Q: The target is 8-oxo-dGTP diphosphatase from Desulfomicrobiaceae.

Target sequence: MSAGIEAHVMLVVAGILARRGPEIFLARRPERKRLGGLWEFPGGKVDAGEGLHAALSRELTEELGITVRAACLWKSVEKRDRDSVLRLAVFHVASWEGEPVPREGQHVGWFSPRQALELPLVDVDAALLAELVRQHDQEGVWPFFCTG

Starting minibinder: EEESFSMVFFKDGKVFKLEFEKAFQIFDKNDNVRFRFILRDKNGEKKTYDLTVDQIYEILEKLEGKGVDPEDADFSDPEQKALEIDLFEKYSQ

Folding the sequences together gives this model.
């Protein structure tokens, strides 16, 4: 029927929020959902016709009640499965207004990079976190790079 | 190869760009956030500029006021790049 004929592309945005420590903000997927109980960077699907930055702002407002003031695209990741392609655009959220609080009943928290690496993370998010930690160790300051 | 990076900012529903070689988040002991940018000046020399978000917005407003379209900024254009460098110099000193 449809296997191998045309891949369905799902666009997702995620935001890296950092504060002094440094500490990063992560959210745990609800137990009843796919990959429930695993931690991830907050974010969500891009709506049809929506720009990536608009999607990021909307998702973080919906999930956490914050207003994104500035964000920088850090990395785009593509993961292919049999009939689908996930495209994840990951942003450093440079500035926001408000305190991130769970608005959807999810568990959330601020973690040092070392603490975050010990969490049961979604595999893509674990790889992203490992790269951030590697860059932090290399540079001595929290990285804020954008892929052009 | 090329090591240019972009930071994209939201203001009034518009997207603005700045270009730099590297940027870092700097956290002070009072939880104030500054951003450290590394760019090359007119002489090709690496310079470091530490800016607050408000200072970054001032740079973006000046770029727009000088006719740099916020959604079409092109920092491979020598004139737009020179303007960006001048504004970083002004607001980081």
């Amino acid at each position: 029927m449809s296997a191998g004929i045309e891949a369905h592309v799902m666009l997702v945005v995620a935001g890296i929020l950092a504060r002094r420590g440094p500490e990063i903000f992560l959210a745990r997927r609800p137990e009843r959902k796919r990959l429930g109980g695993l931690w991830e960077f907050p974010g969500g699907k891009v709506d049809a016709g929506e720009g990536l930055h608009a999607a990021l702002s909307r998702e973080l407002t919906e999930e956490l009640g914050i207003t994104v003031r500035a964000a920088c695209l850090w990395k785009s990741v593509e993961k292919r499965d049999r009939d689908s392609v996930l495209r994840l655009a990951v942003f450093h959220v440079a500035s926001w207004e408000g305190e991130p609080v769970p608005r959807e009943g999810q568990h959330v928290g601020w973690f040092s990079p070392r603490q975050a690496l010990e969490l049961p993370l979604v595999d893509v998010d674990a790889a992203l976190l490992a790269e951030l930690v590697r860059q932090h160790d290399q540079e001595g300051v929290w990285p804020f790079f954008c892929t052009g | 190869e090329e090591e240019s990076f972009s930071m994209v900012f939201f203001k009034d529903g518009k997207v603005f760009k700045l270009e730099f070689e590297k940027a870092f988040q700097i956290f002070d002991k009072n939880d104030n956030v500054r951003f450290r940018f590394i760019l090359r000046d007119k002489n090709g020399e690496k310079k470091t500029y530490d800016l607050t978000v408000d200072q970054i917005y001032e740079i973006l407003e000046k770029l727009e006021g000088k006719g740099v379209d916020p959604e079409d900024a092109d920092f491979s254009d020598p004139e737009q790049k020179a303007l960006e460098i001048d504004l970083f110099e002004k607001y980081s000193q």

A: All structures and outcomes here are expectations from a prediction model, and real binding may differ.

Q: The first mutant is Val15Glu, in binder strand 2, where valine grazes target His53. What is the binding outcome?

A: A predicted improvement, making this the reference. Glutamate brushes target His53 and Ala54. Such light contact explains little, though negative charge may suit this spot.

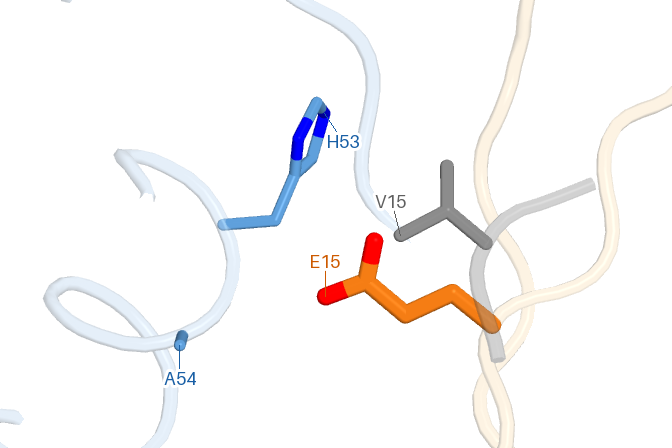
Val15Glu beside target His53 and Ala54, with the old side chain gray, the new one orange and target residues blue. Each close-up shows one of several predicted models, with close polar atoms joined by dashes; the description keeps to bonds found in a majority of the models.

Q: Binder Phe10, in strand 1, rests on target His53, Val68 and Arg69, while binder Tyr57, in helix 1, hydrogen-bonds to Arg69's backbone. Any benefit from Phe10Thr with Tyr57Leu?

A: Neither benefit nor harm is predicted, so the reference stands. Threonine keeps only the backbone hydrogen bond to Arg69, which leucine just skims. New contacts elsewhere, including binder Phe27 against target Pro143, may compensate.

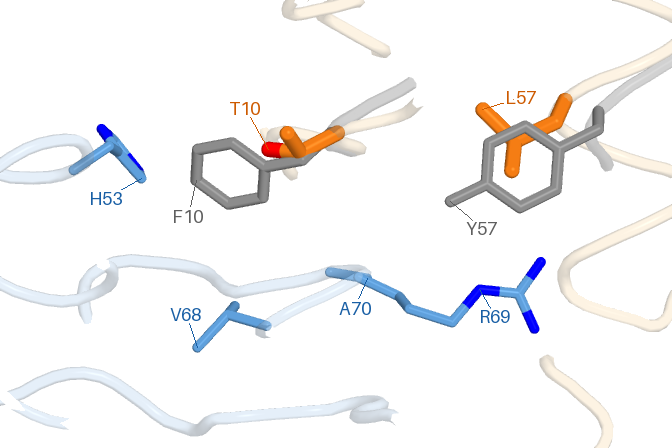
Phe10Thr and Tyr57Leu with target His53, Val68, Arg69 and Ala70.

Q: Binder Ser6 grazes target Cys72, and binder Lys22 has no steady partner. Should Ser6Val with Lys22Gln go into affinity maturation?

A: They are optional, as predicted binding is about the same, and are left out. Valine skims target Ala71, Cys72 and Leu73, and glutamine Phe144, probably too lightly to matter.

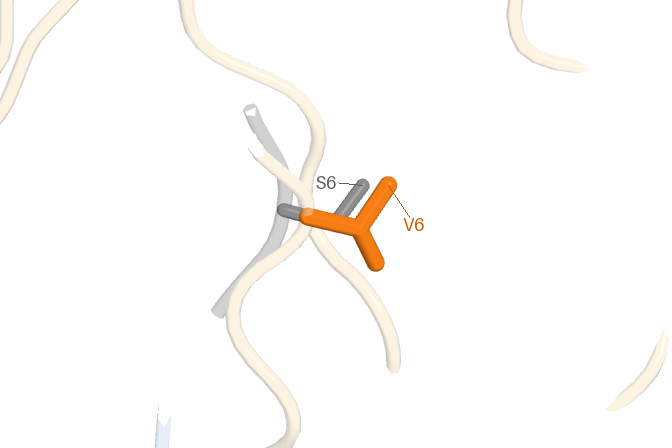
Ser6Val, with no target residue close enough to draw.

Q: Ala82, in binder helix 2, makes no lasting target contact. Is Ala82Lys stronger or weaker?

A: Neither in the model, so alanine stays. Lysine finds no partner either, which likely explains the indifference.

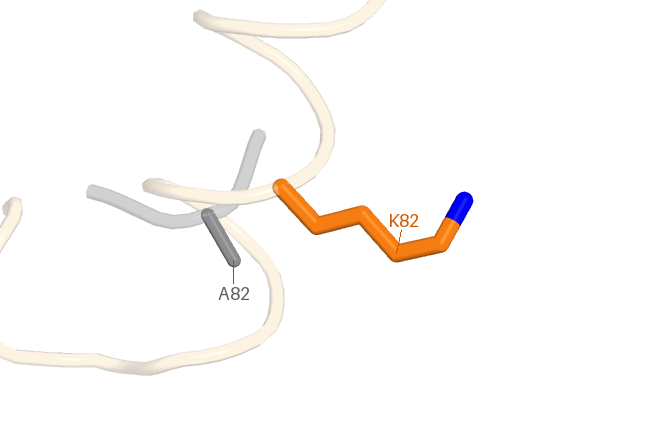
Ala82Lys, with no target residue near enough to show.

Q: Binder Ser4 is a loop residue without steady contact, and binder Phe27 lies against target Arg20. How does Ser4Val with Phe27Tyr compare with the reference?

A: It is predicted to bind better and becomes the reference. Tyrosine keeps the packing and adds a hydrogen bond to Arg20's backbone, while valine stays unengaged. Elsewhere, binder Phe10 reaches target Ser57, and binder Asp54 pairs with target Arg69. The hydroxyl plausibly helps, but neither replacement is tested alone.

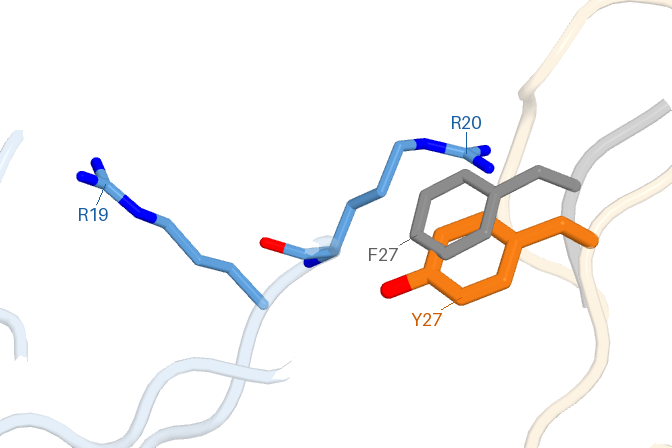
Phe27Tyr with target Arg19 and Arg20.

Q: Phe9, in binder strand 1, sits on target Ala70. What comes of Phe9Tyr?

A: A large reduction in predicted binding, so it is discarded. Tyrosine still meets Ala70, but binder Phe10 loses target Ser57. The hydroxyl may be poorly accommodated, though the contacts hardly explain so large a drop.

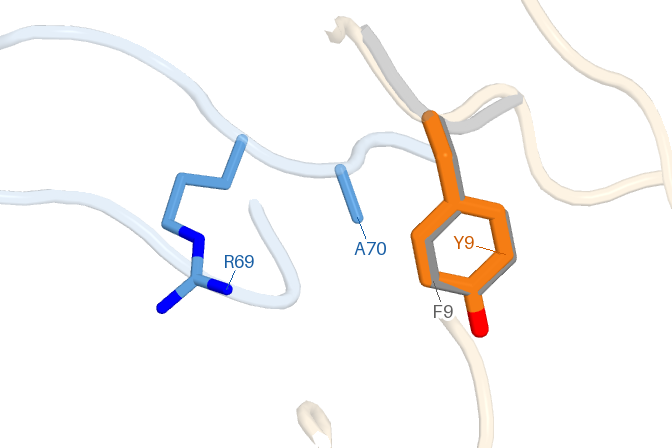
Phe9Tyr with target Arg69 and Ala70.

Q: Binder Glu1 has no steady contact. Binder Gln25 shares a backbone hydrogen bond with target Trp142 and leans on it and Phe144. Any gain from Glu1Asp with Gln25Leu?

A: No gain or loss is expected, and the reference stays. Aspartate remains free, while leucine settles against target Pro143 and Phe145, perhaps trading the hydrogen bond for nonpolar contact.

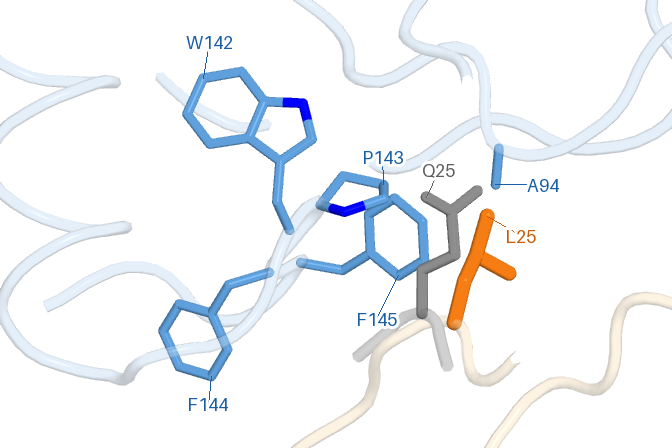
Gln25Leu with target Ala94 and Trp142 through Phe145.

Q: Binder Phe9 touches target Ala70, and Phe35, in binder strand 3, touches target Ala94 and Phe144. Should Phe9Leu with Phe35Lys go forward?

A: No, the pair is predicted to undermine binding. Leucine retains Ala70, and lysine hydrogen-bonds to Ala94's backbone and contacts target Phe145. Losing either aromatic ring could be the cost.

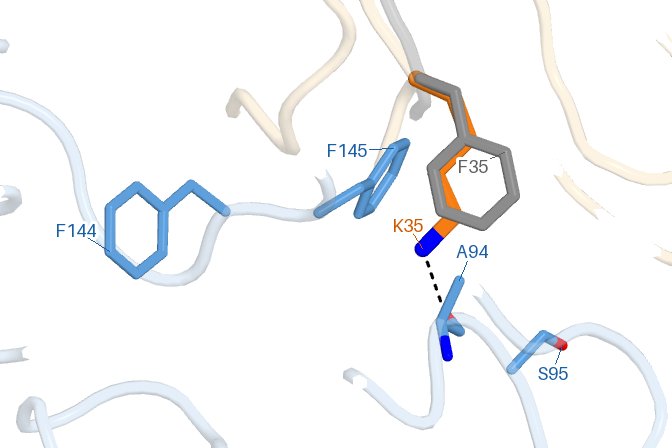
Phe35Lys with target Ala94, Ser95, Phe144 and Phe145.

Q: Binder Phe10 now covers target His53, Ser57, Val68 and Arg69, and binder Asp31 forms a salt bridge with target Arg20. Is Phe10Gln with Asp31Asn stronger or weaker?

A: Weaker in the prediction, so both are dropped. Glutamine holds only the backbone bond to Arg69, and asparagine turns the salt bridge into a neutral hydrogen bond. Either loss may contribute.

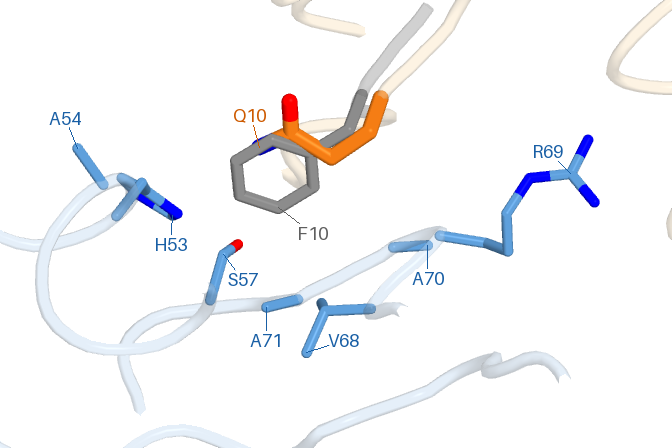
Phe10Gln with target His53, Ser57, Val68, Arg69 and their neighbors.

Q: With those same Phe10 contacts at stake, how does Phe10Glu alone compare with the reference?

A: Its modelled binding is far worse, and it is rejected. Glutamate merely grazes target Arg69, without the backbone bond, and binder Asp54 and Tyr57 lose their salt bridge and packing with that arginine. Charge here probably disturbs the strand pairing that threonine and glutamine preserve.

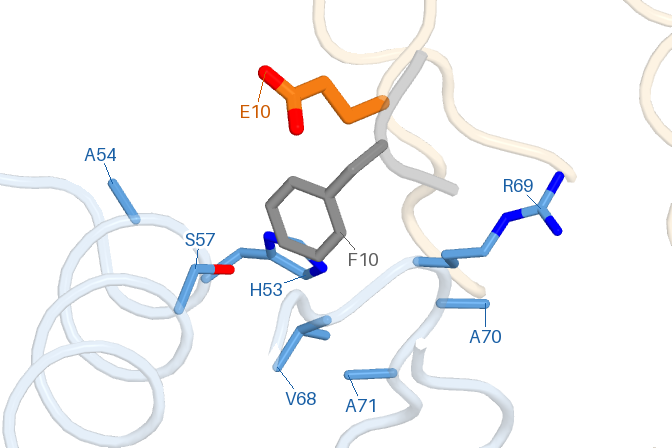
Phe10Glu with target His53, Ser57, Val68, Arg69 and nearby residues.

Q: Binder Ser6 skims target Cys72 and Cys146. Binder Ala23 nestles against target Phe144, their backbones hydrogen-bonded. What is the outcome of Ser6Ala with Ala23Tyr?

A: A reduction in expected binding, so neither is kept. Alanine brushes target Ala71, Cys72 and Leu73. Tyrosine contacts target Cys72 and hydrogen-bonds to His92, but the Phe144 pairing disappears. Its bulk may pry the backbones apart, although Ser6Ala could share the blame.

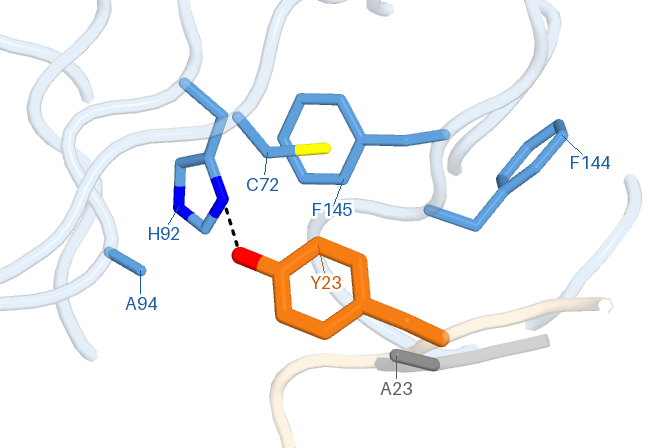
Ala23Tyr with target Cys72, His92, Ala94, Phe144 and Phe145.

Q: Val8, in binder strand 1, presses on target His53 and makes a backbone hydrogen bond with target Ala71. Any benefit from Val8Leu?

A: None. It is a large predicted liability, so valine stays. Both contacts survive, but binder Phe10 loses target Ser57. The contacts say little more; perhaps the shorter, beta-branched valine fits this strand better.

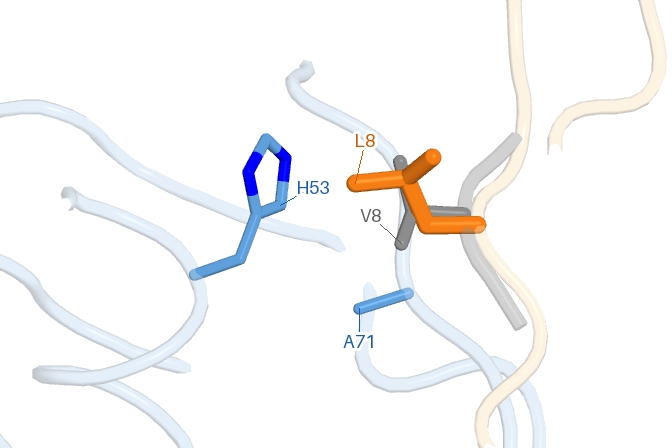
Val8Leu with target His53 and Ala71.

Q: Binder Glu15 lightly touches target His53 and Ala54. Should Glu15Arg go into affinity maturation?

A: No, it is predicted to weaken binding. Arginine brushes the same residues, so contacts do not explain it. Since glutamate also outperforms valine, a preference for negative charge is a reasonable inference.

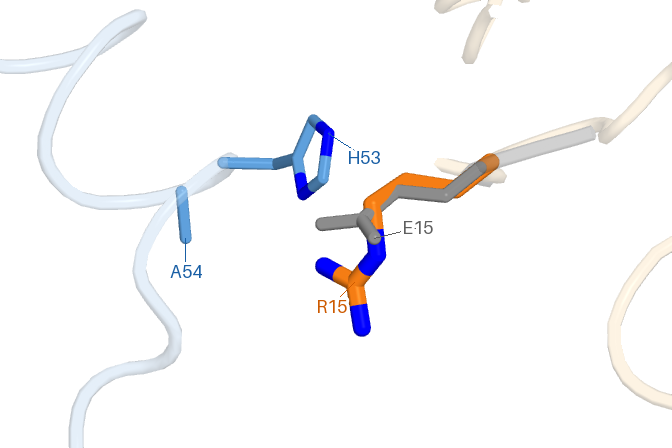
Glu15Arg with target His53 and Ala54.

Q: Binder Phe9 rests on target Ala70, and Phe24, in binder strand 2, on target Val141. Is Phe9Trp with Phe24Arg stronger or weaker?

A: Stronger by prediction, and it becomes the reference. Tryptophan spans target Arg69, Ala70 and Ser95, and arginine lies along target Val141 and Phe144. Binder Phe35 also gains target Ser95. This broader packing may outweigh the loss of binder Asp54's salt bridge and Tyr57's hydrogen bond with Arg69.

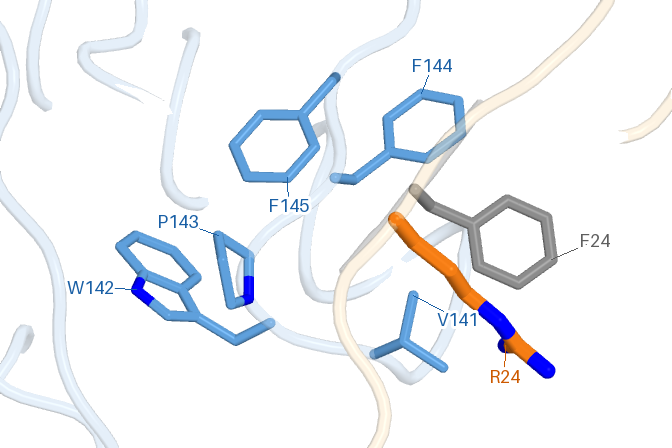
Phe24Arg with target Val141 through Phe145.

Q: Trp9Phe reverts the binder residue spanning target Arg69, Ala70 and Ser95, while retaining Arg24. How does it compare with the reference?

A: It is expected to bind worse, so tryptophan stays. Phenylalanine reaches only Ala70, and binder Phe35 loses target Ser95 and Phe145, though binder Tyr57 regains its hydrogen bond. This isolates a contribution from tryptophan, probably through its wider ring system.

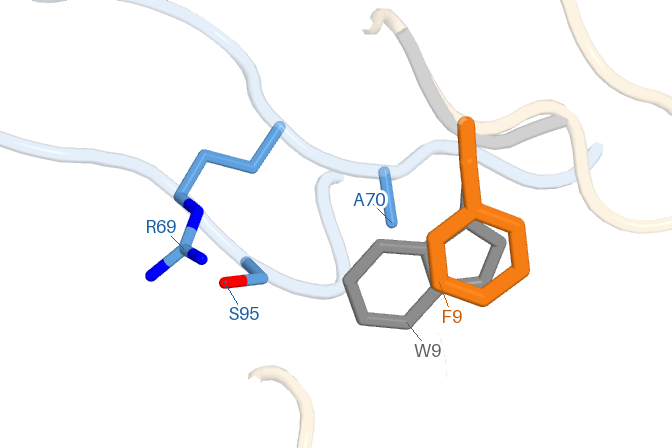
Trp9Phe with target Arg69, Ala70 and Ser95.

Q: Binder Gln25 now hydrogen-bonds to the backbone of target Ala94 and contacts target Pro143 and Phe145. What is the outcome of Gln25Leu alone?

A: No meaningful shift is predicted, and glutamine remains. Leucine keeps only Pro143, suggesting that the side-chain hydrogen bond is dispensable.

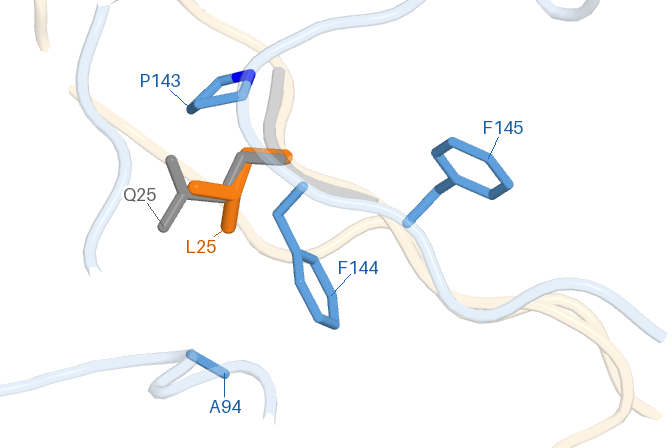
Gln25Leu with target Ala94, Pro143, Phe144 and Phe145.

Q: Which design is best overall?

A: The reference carrying Ser4Val, Phe9Trp, Val15Glu, Phe24Arg and Phe27Tyr, whose predicted binding is far better than the starting design's.

Final sequence: EEEVFSMVWFKDGKEFKLEFEKARQIYDKNDNVRFRFILRDKNGEKKTYDLTVDQIYEILEKLEGKGVDPEDADFSDPEQKALEIDLFEKYSQ

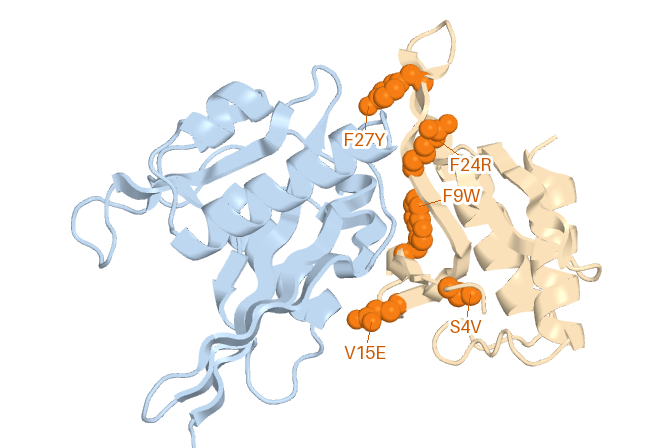
The final complex, target pale blue and binder pale orange, with side chains that differ from the start as orange spheres.

Q: What does this target want from a binder?

A: The predictions favor a strand paired with target Arg69 to Ala71, carrying valine at binder position 8, tryptophan at 9 and phenylalanine at 10, although threonine at 10 is tolerated alongside Leu57. Nearby, they favor glutamate at 15.

Around target Phe144 and Phe145, they favor a small residue at binder position 23 and an aromatic at 35, while 25 accepts glutamine or leucine. Facing target Arg20, they favor binder Tyr27 and Asp31. The preferences at 23, 27, 31 and 35 come from paired replacements and are less certain, and binder Arg24 has no demonstrated benefit of its own.

The clearest predicted liabilities in the binder are leucine at 8, tyrosine at 9 and glutamate at 10, followed by arginine at 15.